# Substitutions in a minibinder against ketosteroid isomerase

A methionine on a helix near the C terminus of the target, a ketosteroid isomerase from Actinomycetes, offered a flexible, nonpolar surface for a binder to rest against. The site also took in a second helix, several phenylalanines and a few polar side chains.

Target sequence: MITSDAISWNAPNDDHPARSASQRSYSAVAKGDLEEWLTVYAEDALLEDPVGPSMFDAEGKGHRGHEGIRAFWNLAIAPIDTFQFEIDDSFANPGSNTCANVGRVKTSFADGSHTTTELIMVYVVNDDGRVASMKAFWEPERTMASFTAAEAAS

Starting minibinder, 90 residues: SPLMKKIKKDIKEAEKAIKEYIKLKKKLNKGDKKLVKAYNKAEKKVNKLLGAINQNLYIEETALKQAGKSLDELNKLFEKYKILFSIFKA

A model of the two together, with the target as the first chain:
């Protein structure tokens, strides 16, 4: 169970290794802790965020292994001042190794500007509970259109 | 636009940060191990600047398209970003 100022979990929360891994991932991102975040992922994991070609992944092939996942953090996460995760629903069949979460990620920059990403995140874990595959489904154009500049000082 | 001005400013800052990063990388490679902390800090600064520039370029592109405005100036900034990213990763 993870509920904090940065994570609003308004969804089923029964124990499941993939759901737990997703929560550890959100927690590490919210704390800005790259080394903790990497421990969530298997050494040969594939991270797709978003799935498909984007400003973070020109060919849309994903970010492979801790080297690729660290590179993604530096490109996509490091520039962000704060993250807020709001999870509206979460699906994890007890016999499966997979969890799907539905909600949004709210991001702000140090200057007070912010964006909102509506998304689905799917986590698949290995037997040791580390993430083997994460797929985040979101549309960059929708996220960029949500951009709100900081309120200007008069 | 204010975002266009910020992108241009950040590109200038990224140029300076990359020069410092390369300077420290060369000294570290020559065995000056005292510089590890400074090197890591310089690398983080470059990553933060390039990441912010990248995201702001796409935000501005979306805004210009929605307003029906030219992308010519922005595309030149995209090219500057690509060059800086390539230099940093070389």
């Amino acid at each position: 169970m993870i509920t904090s100022d940065a994570i609003s979990w308004n969804a089923p929360n029964d124990d499941h290794p993939a759901r737990s891994a997703s929560q550890r991932s959100y927690s590490a991102v919210a704390k800005g802790d790259l080394e903790e975040w990497l421990t969530v992922y298997a050494e040969d994991a594939l991270l797709e965020d978003p799935v498909g070609p984007s400003m973070f992944d020109a060919e849309g092939k994903g970010h492979r292994g801790h080297e690729g996942i660290r590179a993604f953090w530096n490109l996509a996460i490091a520039p962000i001042d704060t993250f807020q995760f709001e999870i509206d629903d979460s699906f994890a069949n007890p016999g499966s190794n997979t969890c799907a979460n539905v909600g949004r990620v709210k991001t702000s920059f140090a200057d007070g500007s912010h964006t909102t990403t509506e998304l689905i995140m799917v986590y698949v874990v290995n037997d040791d509970g580390r993430v083997a595959s994460m797929k985040a489904f979101w549309e960059p154009e929708r996220t960029m259109a949500s951009f709100t500049a900081a309120e200007a000082a008069s | 636009s204010p975002l266009m001005k910020k992108i241009k400013k950040d590109i200038k800052e990224a140029e300076k940060a990359i020069k410092e990063y390369i300077k420290l990388k060369k000294k570290l490679n020559k065995g000056d191990k005292k510089l590890v902390k400074a090197y890591n800090k310089a690398e983080k600064k470059v990553n933060k600047l390039l990441g912010a520039i990248n995201q702001n370029l796409y935000i501005e592109e979306t805004a210009l398209k929605q307003a029906g405005k030219s992308l010519d100036e922005l595309n030149k900034l995209f090219e500057k970003y690509k060059i800086l990213f390539s230099i940093f990763k070389a």

Nothing here was measured: each complex was a predicted structure, and each effect on binding was judged from its computed interface.

In the starting model, the binder met the target through its second helix. Binder residues Tyr58, Ile59 and Thr62 gathered around that methionine, the target's Met144. Further back along the helix, Asn54 and Gln55 formed hydrogen bonds to the target's backbone, and Asn47 lay against target Asn74. Each round applied substitutions chosen by a script to the running best.

## Round 1: serine in place of Lys48

Serine replaced Lys48, a residue on the binder's second helix that only grazed the target's Ala78 and Pro79. With this substitution, the binder was predicted to rank below the running best, and the starting design stayed.

The variant could not be placed reliably on the target, so its contacts offered no explanation.

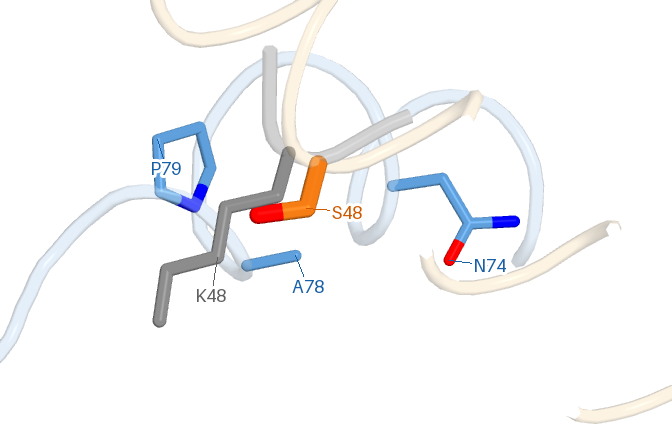
Serine in place of binder Lys48 near target Asn74, Ala78 and Pro79, with the old side chain gray, the new one orange and target residues blue. Each close-up shows one of several predicted models, with close polar atoms joined by dashes; the text counts only contacts that most of the models share.

## Round 2: valine in place of Ile18, tyrosine in place of Thr62

Valine replaced Ile18, which sat on the binder's first helix without lasting target contact, and tyrosine replaced Thr62, which leaned on target Met144 from the second. With the pair, the modelled binder held the target far more firmly and became the running best.

Tyr62 spread across the target's Glu141, Met144 and Ala145, while binder Lys6 came to rest on target Asp111. A broad ring can cover more of a helix surface than threonine can, which made tyrosine a plausible contributor, although this round did not separate the two substitutions.

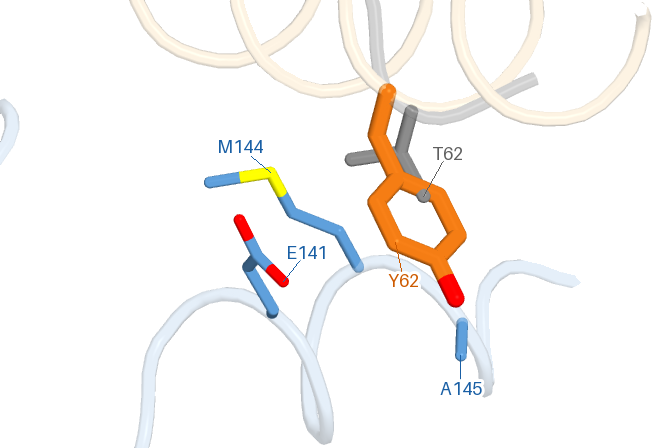
Tyrosine in place of binder Thr62, with target Glu141, Met144 and Ala145.

## Round 3: leucine in place of Tyr62

Leucine replaced the binder's new Tyr62, which covered target Glu141, Met144 and Ala145. Following this substitution, the complex showed greatly impaired binding in the prediction, and tyrosine was retained.

No dependable binding arrangement emerged. Since only position 62 had changed, hydrophobic character alone appeared insufficient there; branched leucine probably could not stand in for a flat ring.

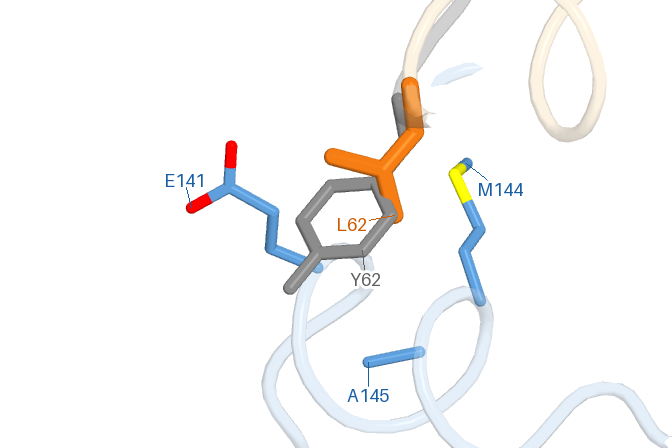
Leucine in place of binder Tyr62, with target Glu141, Met144 and Ala145.

## Round 4: methionine in place of Lys48, valine in place of Tyr62

Methionine replaced binder Lys48, which by now formed a hydrogen bond to the backbone of target Ala78, and valine replaced Tyr62 over the target's Met144 helix. This form of the binder was computed to grip the target far less tightly and was dropped.

Met48 touched target Ala78 without the hydrogen bond, and Val62 reached the same residues as tyrosine had. Elsewhere, binder Lys6 and Gln55 lost their packing against target Asp111 and Phe109, respectively. The missing bond, the smaller surface of valine or both could have been responsible.

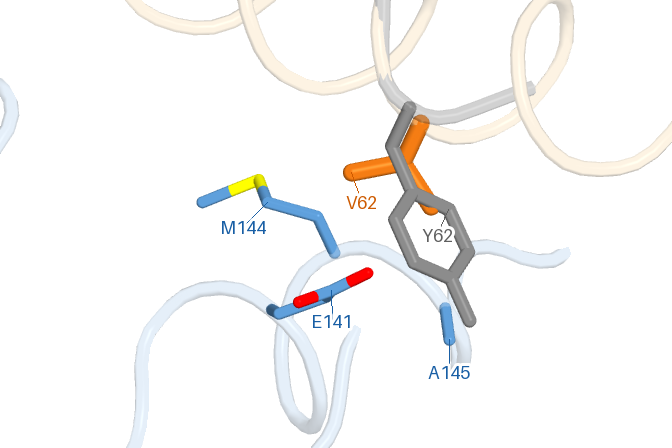
Valine in place of binder Tyr62, with target Glu141, Met144 and Ala145.

## Round 5: valine in place of Lys6

Valine replaced Lys6 on the binder's first helix, where the lysine lay against target Asp111 and formed a salt bridge with it. With valine installed, the design was expected to prove an inferior binder, so lysine stayed.

Val6 made no persistent contact with the target. Short and uncharged, it presumably could neither reach the aspartate nor complement its negative charge.

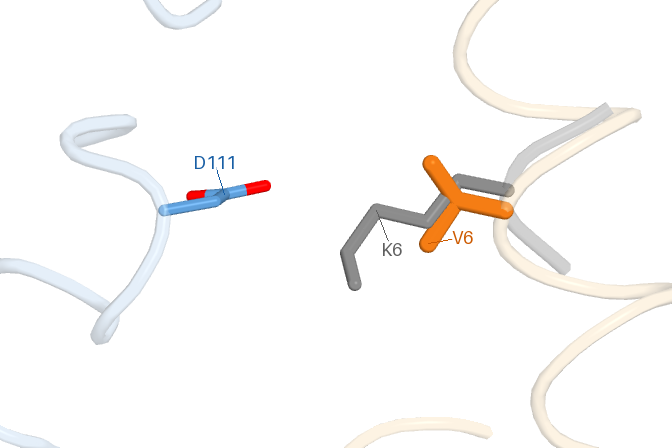
Valine in place of binder Lys6, with target Asp111.

## Round 6: tyrosine in place of Gly51

Tyrosine replaced Gly51, where the binder's second helix brushed the target's Leu75 and Pro79. When this substitution was applied, contact with the target was predicted to weaken sharply, and glycine was kept.

The model found no convincing placement for the variant. Glycine lets a helix pass very close to another surface, so a large ring probably had no room. Sparse contact at a glycine need not signal space to fill.

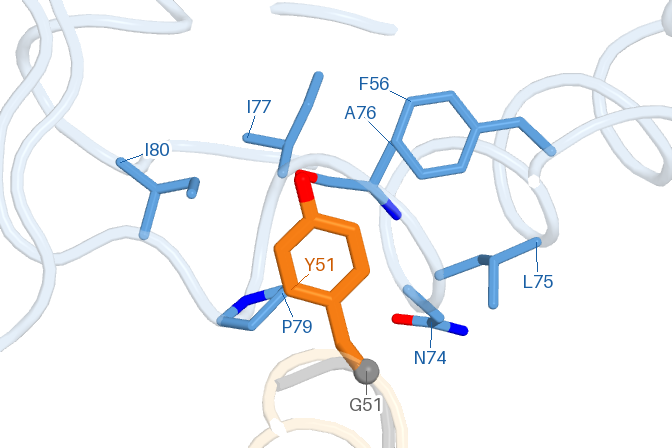
Tyrosine in place of binder Gly51, laid onto the earlier design's pose, with target residues including Leu75, Ala76 and Pro79.

## Round 7: leucine in place of Lys48

Leucine replaced binder Lys48, the hydrogen-bond donor to the backbone of target Ala78. With leucine, the binder ranked below the running best in predicted binding and was set aside.

Leu48 rested on target Ala78, but binder Leu3 and Lys6 no longer packed against target Phe147 and Asp111, respectively. Serine, methionine and leucine all lack lysine's combination of reach and a hydrogen-bonding tip, which may be what this position needed.

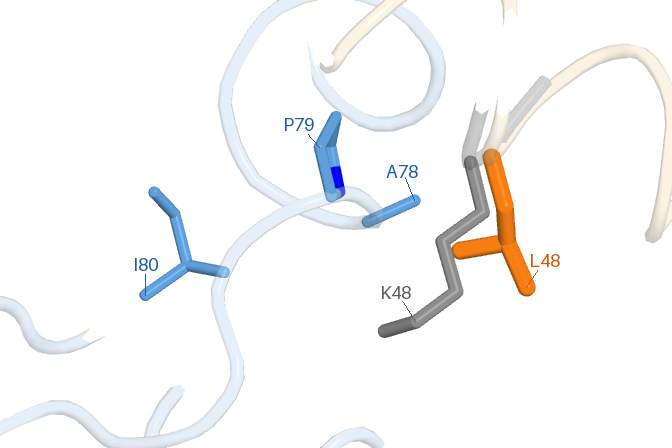
Leucine in place of binder Lys48, with target Ala78, Pro79 and Ile80.

## Round 8: leucine in place of Asp10

Leucine replaced Asp10, a residue on the binder's first helix with no sustained target contact. With this substitution, the modelled binder held the target more firmly and became the running best.

Leu10 did not engage the target either, but binder Lys6, one turn away, gained a hydrogen bond to target Ser113. The effect was presumably indirect. Removing a neighboring negative charge may have freed the lysine, or leucine, which favors helices more than aspartate does, may have steadied this segment.

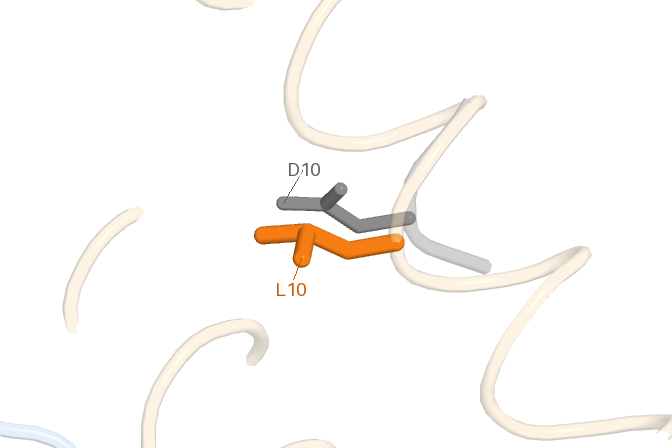
Leucine in place of binder Asp10, with no target residue near enough to be drawn.

## Round 9: phenylalanine in place of both Leu3 and Gly51

Phenylalanine replaced Leu3, which met target Phe147 from the binder's first helix, and also Gly51, which skimmed target Asn74, Leu75 and Pro79. Following these substitutions, the complex showed severely impaired binding in the model, and neither was kept.

The binder's position on the target became uncertain. Crowding at position 51 would fit the earlier tyrosine result, but the contribution of Phe3 could not be separated out.

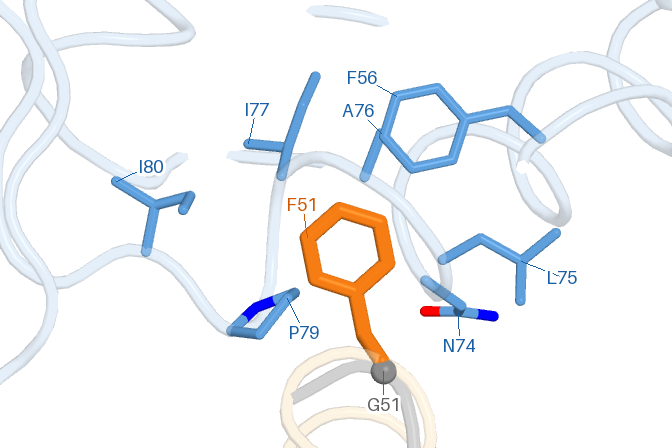
Phenylalanine in place of binder Gly51, laid onto the earlier design's pose, with target residues including Asn74, Leu75 and Pro79.

## Round 10: histidine in place of Tyr62

Histidine replaced binder Tyr62 against the target's Glu141, Met144 and Ala145. The histidine form was predicted to grip the target about as tightly, and the running best kept its tyrosine.

His62 covered the same residues and added a hydrogen bond to target Glu141, with no evident net benefit. Histidine and tyrosine share a flat aromatic ring bearing polar atoms, which threonine, leucine and valine lack, so such a ring seemed to be the useful feature.

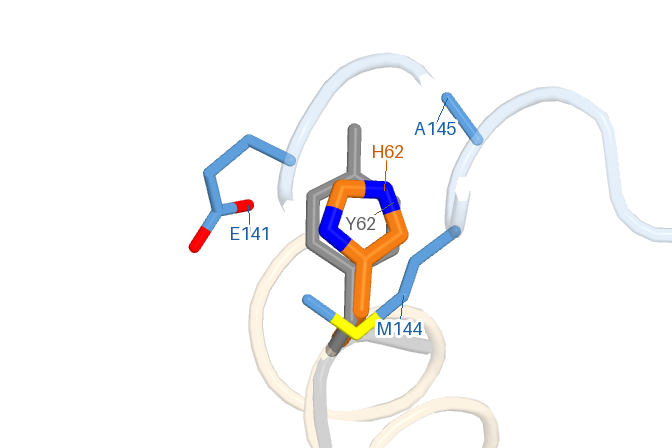
Histidine in place of binder Tyr62, with target Glu141, Met144 and Ala145.

## Round 11: valine in place of Lys6, alongside Leu10

Valine again replaced binder Lys6, which now had a hydrogen bond to target Ser113 as well as its salt bridge to target Asp111. With valine installed, the design was computed to be an inferior binder and was discarded.

Val6 once more found no stable partner on the target. The same result in two backgrounds strengthened the inference that a long, positively charged side chain suited this spot.

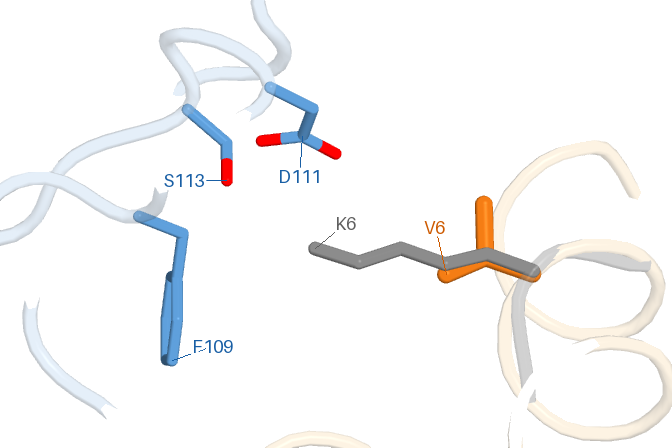
Valine in place of binder Lys6, with target Phe109, Asp111 and Ser113.

## Round 12: arginine in place of Ile59, valine in place of Tyr62

On the binder's second helix, arginine replaced Ile59, which touched target Phe147, and valine replaced Tyr62, which spanned target Glu141, Met144 and Ala145. When both were applied, contact with the target was expected to weaken greatly, and the running best stood.

The prediction gave no trustworthy arrangement to inspect. Placing a charge in a nonpolar patch may have been costly, but Val62 had already appeared in a much poorer design, so arginine could not be singled out.

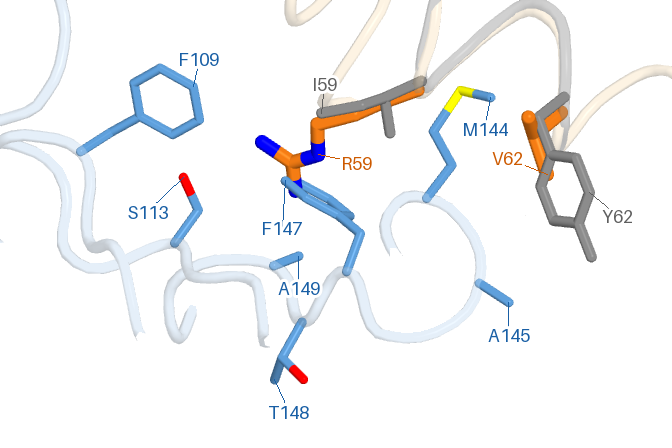
Arginine in place of binder Ile59 and valine in place of Tyr62, laid onto the earlier design's pose, with target residues including Phe109, Met144 and Phe147.

## Round 13: isoleucine in place of Ala52, leucine in place of Ile59

Isoleucine replaced Ala52, which lightly touched target Pro79 from the binder's second helix, and leucine replaced Ile59 beside target Phe147. With these substitutions, the binder was predicted to rank far below the running best, and both were dropped.

Ile52 pressed against target Pro79 and Phe109, and Leu59 against target Met144 and Phe147. However, binder Leu3 lost target Phe147, and binder Lys6 lost its hydrogen bond to target Ser113. The new packing may have displaced the first helix, though neither substitution was tested alone.

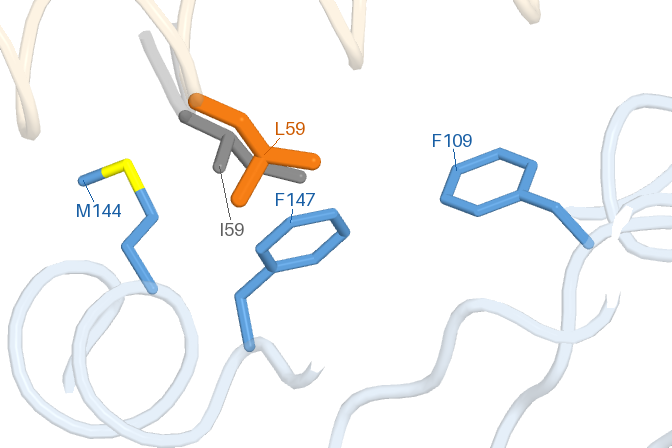
Leucine in place of binder Ile59, with target Phe109, Met144 and Phe147.

## Round 14: tyrosine in place of Asn56

Tyrosine replaced Asn56, which only just reached the target's Phe109 and Phe147 from the binder's second helix. With tyrosine, the modelled binder held the target more firmly and became the running best.

Tyr56 settled against both phenylalanines and formed a hydrogen bond to target Ser113, while binder Lys6 gave up its own bond to that serine. Tyrosine probably suited this mixed patch by offering a ring to the aromatic residues and a hydroxyl to the polar one.

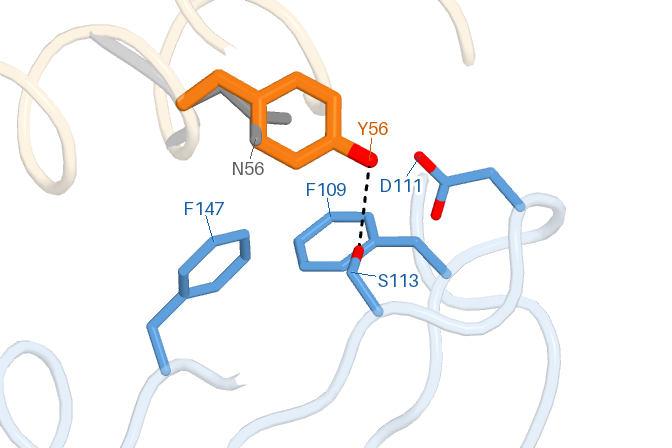
Tyrosine in place of binder Asn56, with target Phe109, Asp111, Ser113 and Phe147.

## Round 15: leucine in place of Tyr39, phenylalanine in place of Ile59

On the binder's second helix, leucine replaced Tyr39, which had no regular target contact, and phenylalanine replaced Ile59 next to target Phe147. Following these substitutions, the complex showed essentially unchanged predicted binding, and neither was carried forward.

Leu39 made no lasting contact, while Phe59 reached target Phe109, Thr115, Met144 and Phe147. The wider contact brought no net gain, although opposing effects of the two substitutions could not be excluded.

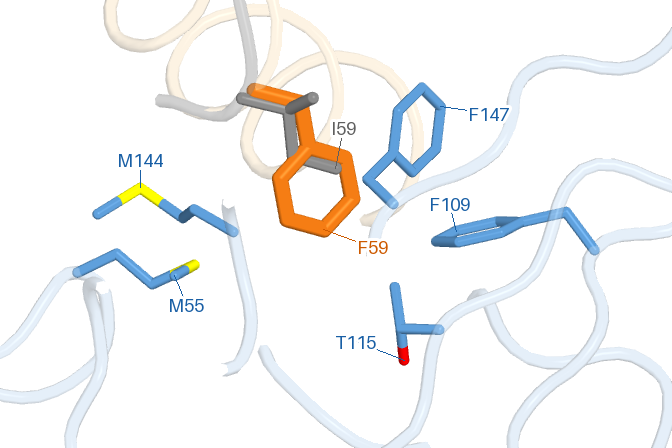
Phenylalanine in place of binder Ile59, with target Met55, Phe109, Thr115, Met144 and Phe147.

## The resulting design

The best design overall came from round 14. It carried leucine in place of Asp10, valine in place of Ile18, and tyrosine in place of both Asn56 and Thr62. Its predicted binding was far better than that of the start, and its interface was modelled with confidence.

Final sequence: SPLMKKIKKLIKEAEKAVKEYIKLKKKLNKGDKKLVKAYNKAEKKVNKLLGAINQYLYIEEYALKQAGKSLDELNKLFEKYKILFSIFKA

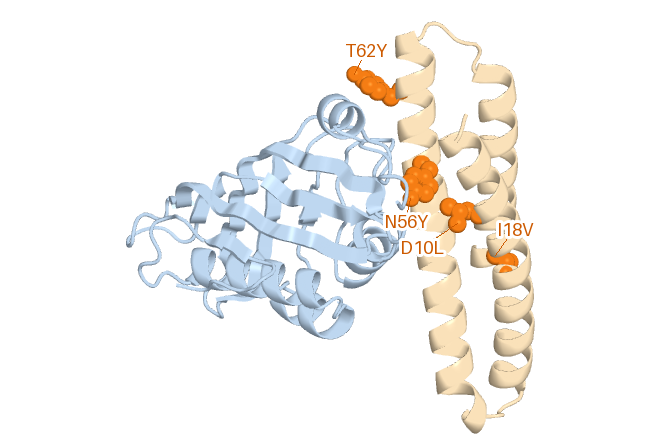
The whole final complex, with the target pale blue, the binder pale orange and the side chains that differ from the start as orange spheres.

## What the predictions favored

The binder's second helix carried most of the interface. The predictions favored an aromatic ring at position 62, tyrosine or histidine, across target Glu141, Met144 and Ala145, and a tyrosine at position 56 against target Phe109, Phe147 and Ser113. Position 59 met target Phe147 with isoleucine, and phenylalanine appeared tolerable there. Binder Asn47, Gln55 and Tyr58 also made contacts but were never varied.

Lysine was preferred at position 48, near the backbone of target Ala78, and at position 6, near target Asp111. Also on the binder's first helix, Leu3 rested on target Phe147, and leucine was favored over aspartate at position 10 without a direct contact.

The predictions argued against bulky rings in place of Gly51, branched aliphatic residues at position 62, and short or nonpolar replacements for either lysine. Arginine at 59 and extra bulk at 52 also deserved caution, though each was seen only alongside another substitution.